# Mutations in a minibinder against an MmcQ/YjbR family protein

The target was a DNA-binding protein of the MmcQ/YjbR family from Actinomycetes.

Target sequence: MAVTYAQVREWVLALPGTREVMVEQWGHPTLRVGDKMIAGGAPDSPTMSVKATREEQAELIAGAPQTYAVADYVGRYGWVRVDLASADPEELHQVVVEAWRRTAPKRLVKEYESGQH

Starting binder sequence: SYKKALKKQMKQLKKDLKEIAKKDPEVAKNFLRKHVGPIMGIIEEIEDEKDKEEVLKKFAKDVKKMTKEIKKLLQ

Co-folded model of the target and the binder:
Amino acid sequence: MAVTYAQVREWVLALPGTREVMVEQWGHPTLRVGDKMIAGGAPDSPTMSVKATREEQAELIAGAPQTYAVADYVGRYGWVRVDLASADPEELHQVVVEAWRRTAPKRLVKEYESGQH
Amino acid sequence: SYKKALKKQMKQLKKDLKEIAKKDPEVAKNFLRKHVGPIMGIIEEIEDEKDKEEVLKKFAKDVKKMTKEIKKLLQ
Repeated sequence: MAVTYAQVREWVLALPGTREVMVEQWGHPTLRVGDKMIAGGAPDSPTMSVKATREEQAELIAGAPQTYAVADYVGRYGWVRVDLASADPEELHQVVVEAWRRTAPKRLVKEYESGQH
Repeated sequence: SYKKALKKQMKQLKKDLKEIAKKDPEVAKNFLRKHVGPIMGIIEEIEDEKDKEEVLKKFAKDVKKMTKEIKKLLQ
């Protein structure tokens, strides 16, 4: 089996400053760095949304159109809808790390990258 | 304004979800957390307030259509 919500959650929570926040109003968790959402979706859904850039979104779709799509309603802001069953784990893991890197405070990213490994 | 539009749409959605939940509470819960919540969470991240309101209104129109269809299936 390729990827699940649980796997993405593990990847996000391994990164500094992250947390999973249950949004009671909407009834689902979000994955955040600080107060900014970088990924989300219902845990038993076949898809998730992950924040990217419009350039990265286009590249992902071109490379794996069965997996990546423009997120409905919000895709012009760089969000990508991911089909978890068809996703390549190594590629999606990097998409998640890049979402974190772009969103996290620069000091936190610098500290993480200087201490990596 | 986005706040006015959100208040109006949340009032309608809560009404529709309550009606759906009377027939099948699991359907109402899954609709909210699988089809509404993930998009609303992202809409809240939109920085331009005019864009945020525009996207909210477009999404809310589709949500209303979906709740009508769910109600038909549960009748």

All structures and effects on binding came from computational prediction, not from laboratory measurement.

## Binder helix 2 and the adjoining loop

Mutating glycine 41 to tryptophan in the starting binder, the initial template, seemed to diminish predicted affinity. Gly41, in helix 2, had only grazed target Trp26 and Met37, and the variant could not be placed reliably on the target. The helix probably lay too close to the target here to admit an indole ring.

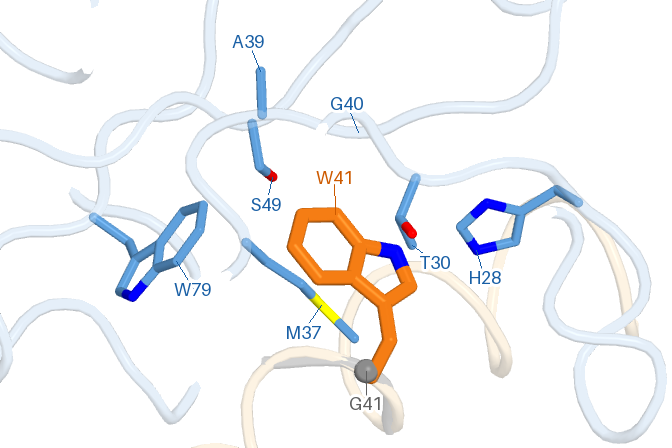
Glycine 41 to tryptophan near target His28, Met37 and Trp79, with the old residue in gray, the new in orange and target residues in blue. Each close-up shows one of several predicted models, with close polar atoms joined by dashes; the text goes by what most predictions agree on, which may be fewer bonds.

The binder was altered by isoleucine 42 to arginine, isoleucine 46 to phenylalanine and glutamate 54 to aspartate. Its modelled grip loosened greatly. Binder Ile42 had rested against target Met37, Val74 and Trp79, and loop residue Ile46 against target Tyr77, while Glu54 in helix 3 had only brushed target Arg76. No dependable complex emerged. Placing a charge in a hydrophobic patch was a plausible cause, although no mutation was tested alone.

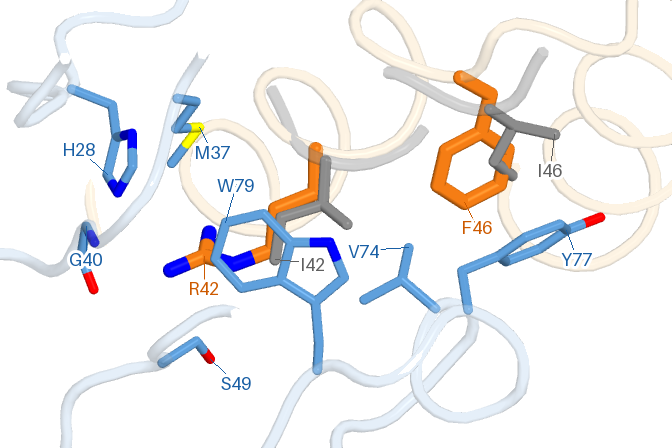
Isoleucine 42 to arginine and isoleucine 46 to phenylalanine, with target Met37, Val74, Tyr77 and Trp79.

Predicted affinity was compromised by methionine 10 to glutamate, isoleucine 42 to alanine and isoleucine 46 to proline together. Binder Met10, in helix 1, had lain against target Gln25 and Trp26. All three mutations reduced the nonpolar surface offered to the target, which may explain why the binding mode became uncertain.

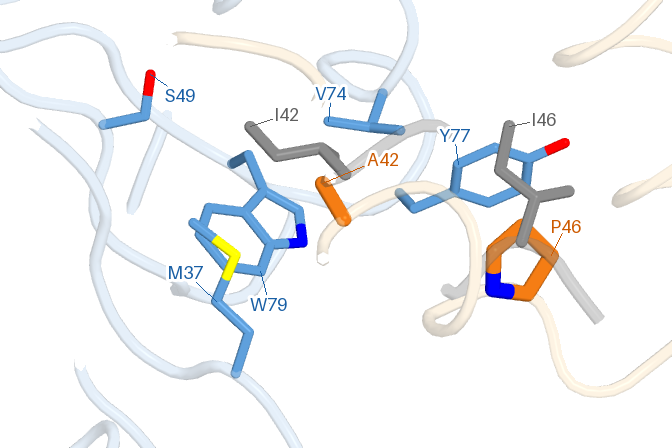
Isoleucine 42 to alanine and isoleucine 46 to proline, with target Met37, Val74, Tyr77 and Trp79.

Combining methionine 10 to glutamine, glutamate 26 to lysine and isoleucine 42 to valine had essentially no effect on computed binding, and the template was retained. Binder Gln10 hydrogen-bonded to target Gln25 and touched target Trp26, which binder Leu6 now also reached. Binder Val42 kept target Val74 and Trp79 but lost Met37, while binder position 26 made no lasting contact before or after. A smaller branched side chain thus appeared tolerable at position 42 in this combination.

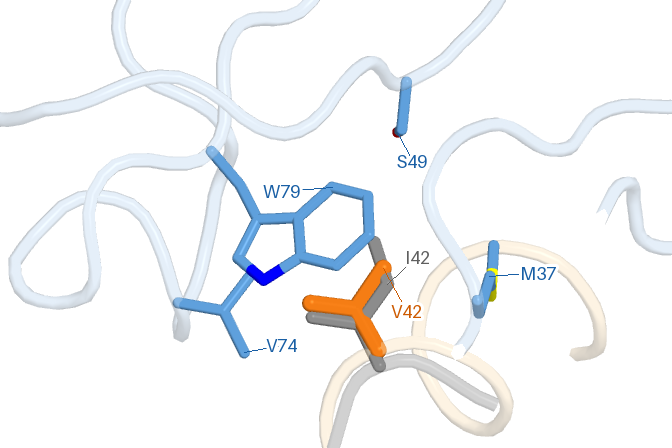
Isoleucine 42 to valine, with target Met37, Val74 and Trp79.

Proline 38 to alanine, isoleucine 43 to valine and isoleucine 46 to histidine seemed to diminish predicted affinity sharply. Binder Pro38 had sat against target His28, and binder Ile43 had marginally touched target Val74. The variant had no well-defined placement. Poorer packing at target His28 or Tyr77 could have contributed, as could a change in helix shape without the proline.

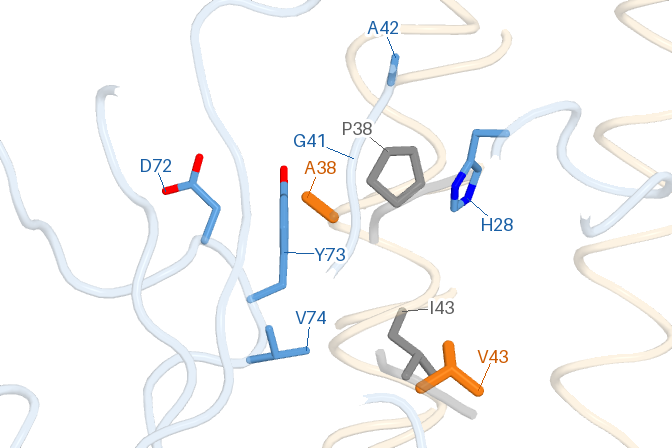
Proline 38 to alanine and isoleucine 43 to valine, with the variant laid onto the template's pose near target His28, Tyr73 and Val74.

The binder was next altered by isoleucine 43 to tyrosine alone, and its predicted hold weakened. Because the isoleucine had scarcely reached target Val74 and the new complex was uncertain, the contacts did not explain the loss.

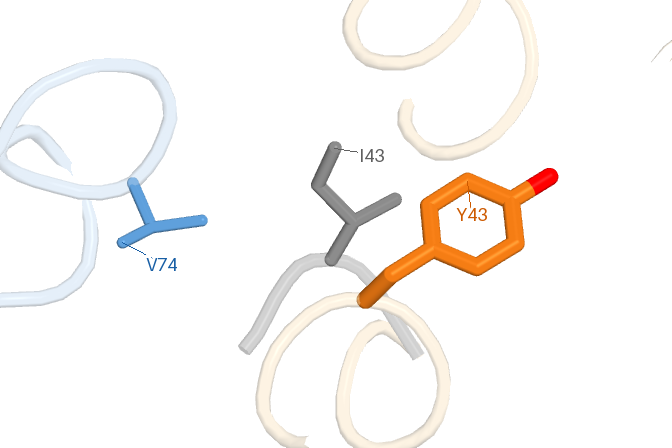
Isoleucine 43 to tyrosine, with target Val74.

## The target surface around Tyr73 and Tyr77

Computed affinity was about unaltered by lysine 58 to phenylalanine, which was not kept. Lys58, in binder helix 3, had leaned on target Tyr73. The phenylalanine found no stable partner, and the binder sat differently on the target, so the result could not be read as a simple exchange of side chains.

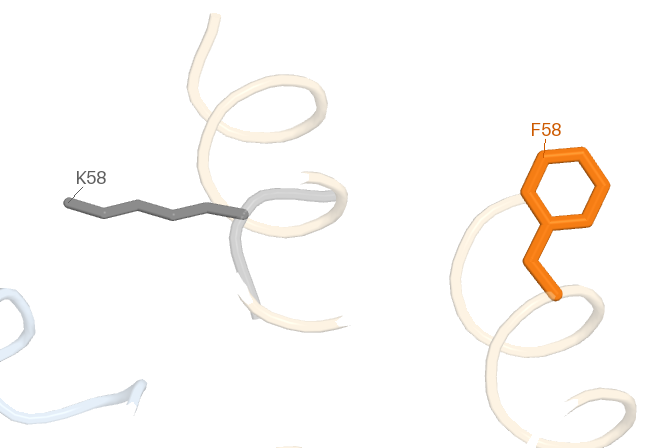
Lysine 58 to phenylalanine, with the old binder laid onto the new pose.

Isoleucine 39 to tryptophan, methionine 40 to leucine and aspartate 62 to valine were jointly predicted to be unfavorable. Binder Ile39 and Asp62 had both contacted target Tyr73, the aspartate also through a hydrogen bond, and binder Met40 had met target Trp26. No trustworthy arrangement was found. A valine side chain cannot form that bond and tryptophan may have crowded the site, but their effects were not separated.

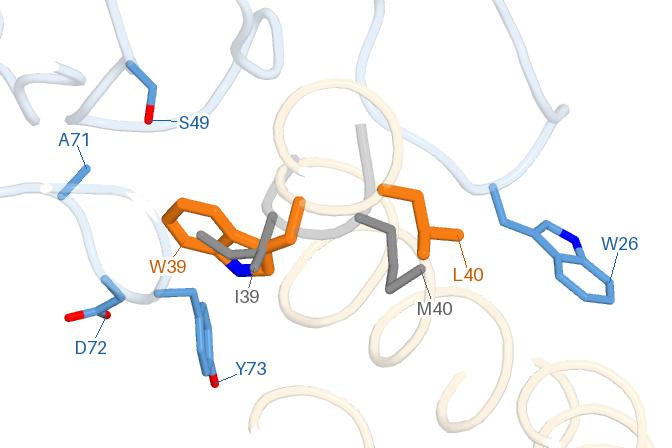
Isoleucine 39 to tryptophan and methionine 40 to leucine, with target Trp26, Asp72 and Tyr73.

Methionine 10 to valine, isoleucine 39 to valine and isoleucine 46 to tyrosine appeared to reduce modelled affinity greatly. The variant could not be positioned with confidence. The shorter valines may have fallen short of target Trp26 and Tyr73, or the tyrosine may have fitted poorly beside target Tyr77.

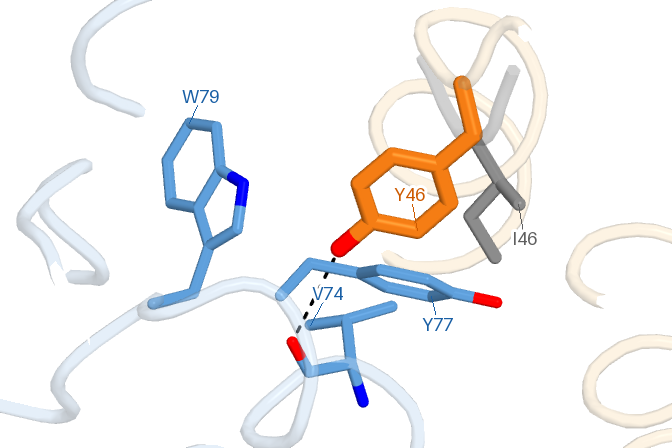
Isoleucine 46 to tyrosine, with target Val74, Tyr77 and Trp79.

The binder was altered by isoleucine 42 to leucine, lysine 64 to glutamate and leucine 73 to lysine. Its expected grip stayed much as it was, and the template stood. In a changed orientation, binder Leu42 touched target Val74 and Tyr77, where the isoleucine had touched Met37, Val74 and Trp79. Binder positions 64 and 73, in helix 3, made no persistent contact in either design. An aliphatic residue of similar size again seemed acceptable at position 42.

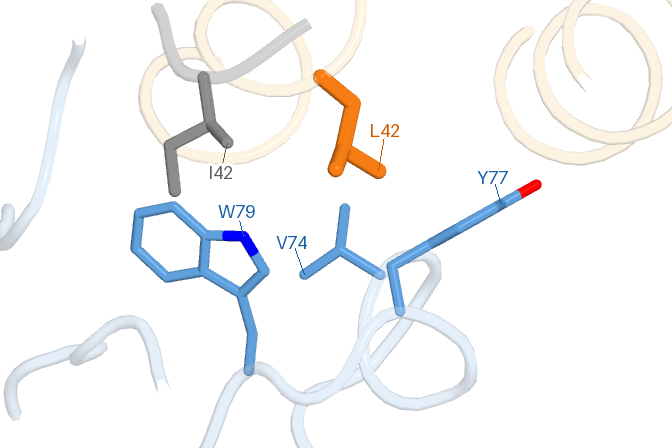
Isoleucine 42 to leucine, with the old binder laid onto the new pose near target Val74, Tyr77 and Trp79.

## Binder residues facing target His28 and Tyr73

Predicted affinity was compromised by proline 38 to threonine. The proline ring had nestled against target His28, and without it the binding geometry was unresolved. Threonine is more polar and constrains the backbone differently, so either packing or local helix shape may have suffered.

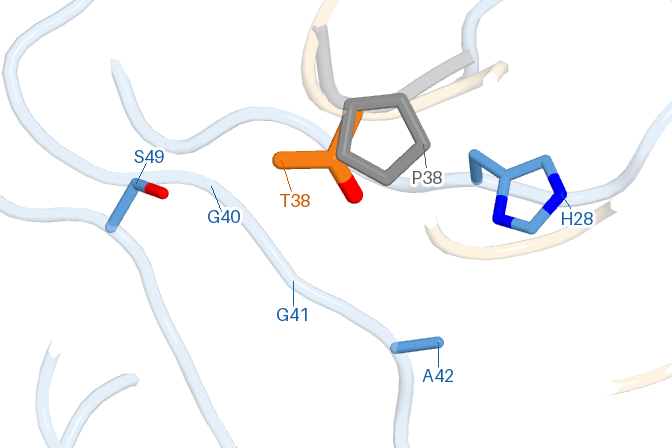
Proline 38 to threonine, with target His28, Gly41 and Ala42.

Isoleucine 39 to tryptophan, now on its own, was unfavorable for computed binding. The isoleucine had abutted target Tyr73, whereas the variant gave no reliable complex. This mutation alone therefore sufficed for a loss, probably because the indole was too large for the space.

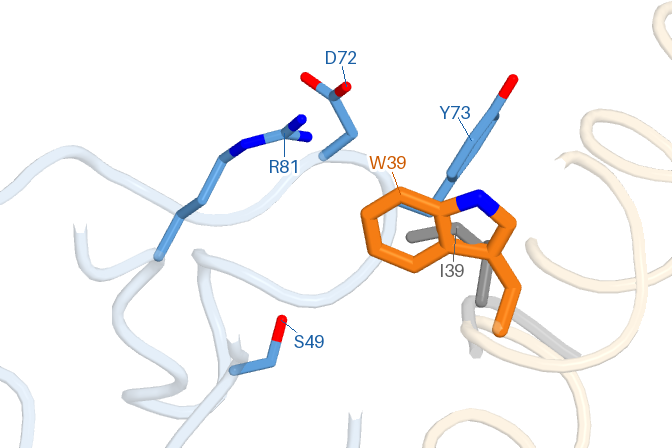
Isoleucine 39 to tryptophan, with target Ser49, Asp72, Tyr73 and Arg81.

Isoleucine 39 to proline seemed to lower predicted affinity. The binder's placement beside target Tyr73 was again in doubt. Proline has less reach than isoleucine, and a second proline directly after binder Pro38 may have distorted helix 2.

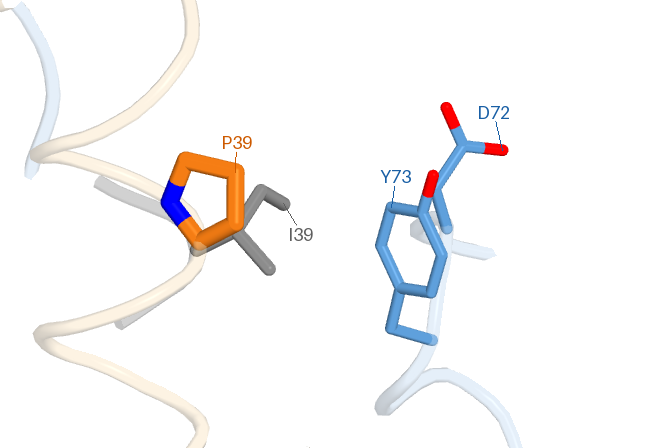
Isoleucine 39 to proline, with target Asp72 and Tyr73.

The binder was altered by glycine 37 to alanine. Its modelled hold was roughly unchanged, and the mutation was not adopted. Binder Gly37 had formed a backbone hydrogen bond to target His28, whereas the alanine pressed against target Trp26 and His28. Nearby, binder Arg33 lost its packing against target Gly27, and binder Lys34 its salt bridge to target Asp44. These gains and losses may have cancelled.

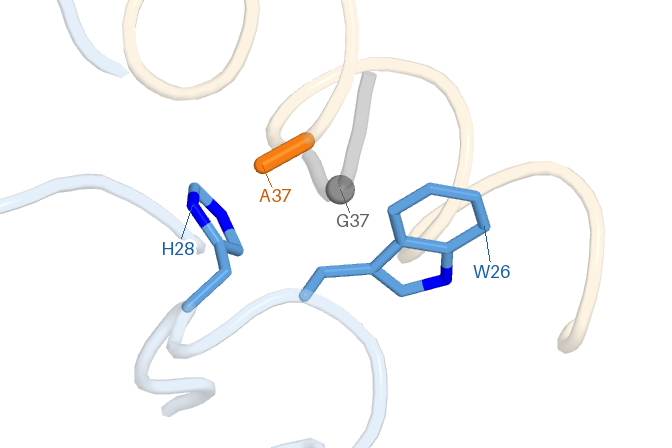
Glycine 37 to alanine, with target Trp26 and His28.

Expected affinity was essentially unaltered by valine 55 to tryptophan, so the template remained. Val55, in binder helix 3, had contacted target Tyr73. The binder took up another orientation in which the tryptophan had no consistent partner, suggesting that the extra bulk added no useful packing.

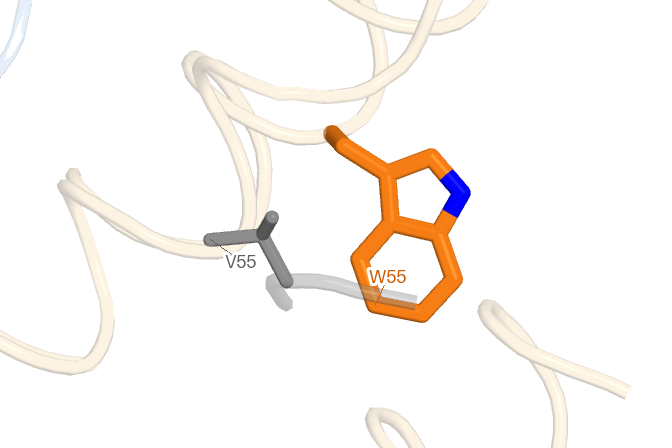
Valine 55 to tryptophan, with the old binder laid onto the new pose.

Glycine 37 to lysine was predicted to be unfavorable. No clear binding mode replaced the one in which the glycine backbone had bonded to target His28. Such a close approach apparently left room for alanine's methyl group but not for a long, charged side chain.

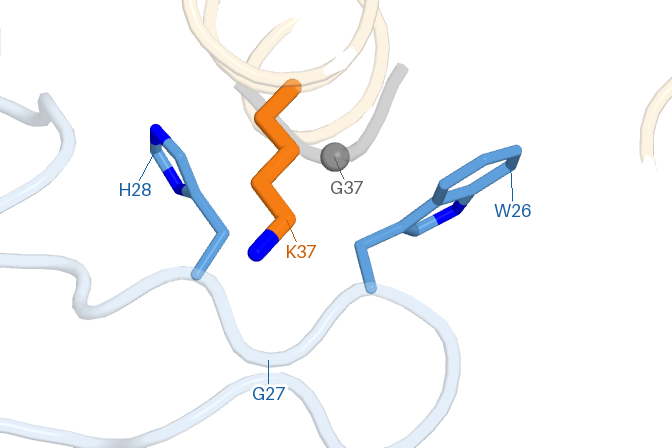
Glycine 37 to lysine, with target Trp26, Gly27 and His28.

## Target Met37 and the flanking patches

Glutamate 45 to glutamine seemed to enhance predicted affinity, and this variant became the template. Glu45, at the end of binder helix 2, had formed a salt bridge with target Arg32 and touched target Met37. The glutamine gave up the salt bridge, hydrogen-bonded to the backbone of target Asp35 and Met37, and lay against target Lys36 and Met37. Unlike a carboxylate, an amide can both donate and accept hydrogen bonds, which probably suited this exposed stretch of backbone.

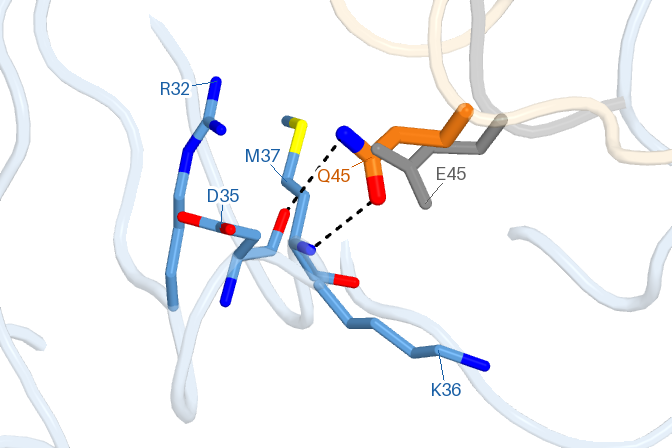
Glutamate 45 to glutamine, with target Arg32, Asp35, Lys36 and Met37.

The new template was altered by methionine 10 to lysine, glycine 41 to serine and valine 55 to isoleucine. Its predicted grip tightened greatly, and all three mutations were kept. Binder Ser41 hydrogen-bonded to target His28 and rested on target Met37, apparently fitting where tryptophan had not. Binder Ile55 retained target Tyr73 and also reached Arg76 and Tyr77. Binder Lys10 only skimmed target Gln25 and Trp26, but binder Lys14 now lay against Gln25 and hydrogen-bonded to it. Binder Arg33 gained contact with target Ala42, while binder Val36 lost target Trp26. The serine and isoleucine were plausible contributors, although no mutation was isolated.

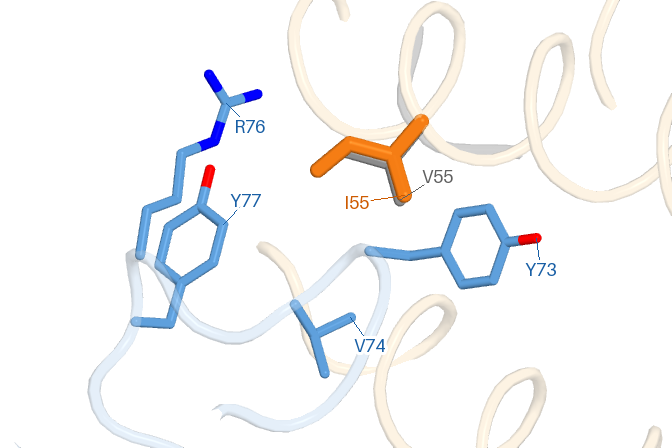
Valine 55 to isoleucine, with target Tyr73, Val74, Arg76 and Tyr77.

## The interface as a whole

The best design carried methionine 10 to lysine, glycine 41 to serine, glutamate 45 to glutamine and valine 55 to isoleucine. It was predicted to bind far better than the starting binder, through a confidently modelled interface.

Final binder sequence: SYKKALKKQKKQLKKDLKEIAKKDPEVAKNFLRKHVGPIMSIIEQIEDEKDKEEILKKFAKDVKKMTKEIKKLLQ

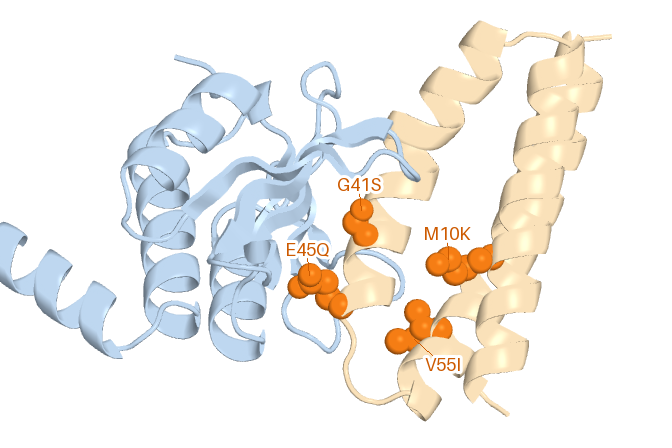
The final complex, with the target in pale blue, the binder in pale orange and side chains that differ from the start as orange spheres.

The predictions favored a binder whose helix 2 lay close to target His28, with glycine or alanine at position 37, proline at 38 and a small residue at 41, where serine supplied a hydrogen bond. They favored medium-sized aliphatic side chains on the hydrophobic surface: binder Ile39 and Ile55 against target Tyr73, Ile42 against target Met37, Val74 and Trp79, and Ile46 against target Tyr77. At binder position 45, an amide bonded to the target backbone was preferred to a salt-bridging acid.

Around this center, binder Leu32, Met40 and Glu44 met target Trp26, and binder Lys58, Phe59 and Asp62 met target Tyr73. Salt bridges joined binder Arg33 and Lys34 to target Asp44, binder Glu47 to target Lys36, and binder Asp51 to target Arg76, though these four binder residues were never mutated.

The predictions disfavored lysine at binder position 37, threonine at 38, tryptophan or proline at 39, tryptophan at 41 and tyrosine at 43. Every variant that replaced Ile46, or put arginine or alanine at 42, also fared worse, always alongside other mutations. Large aromatic residues at 55 or 58 moved the binder without any predicted gain.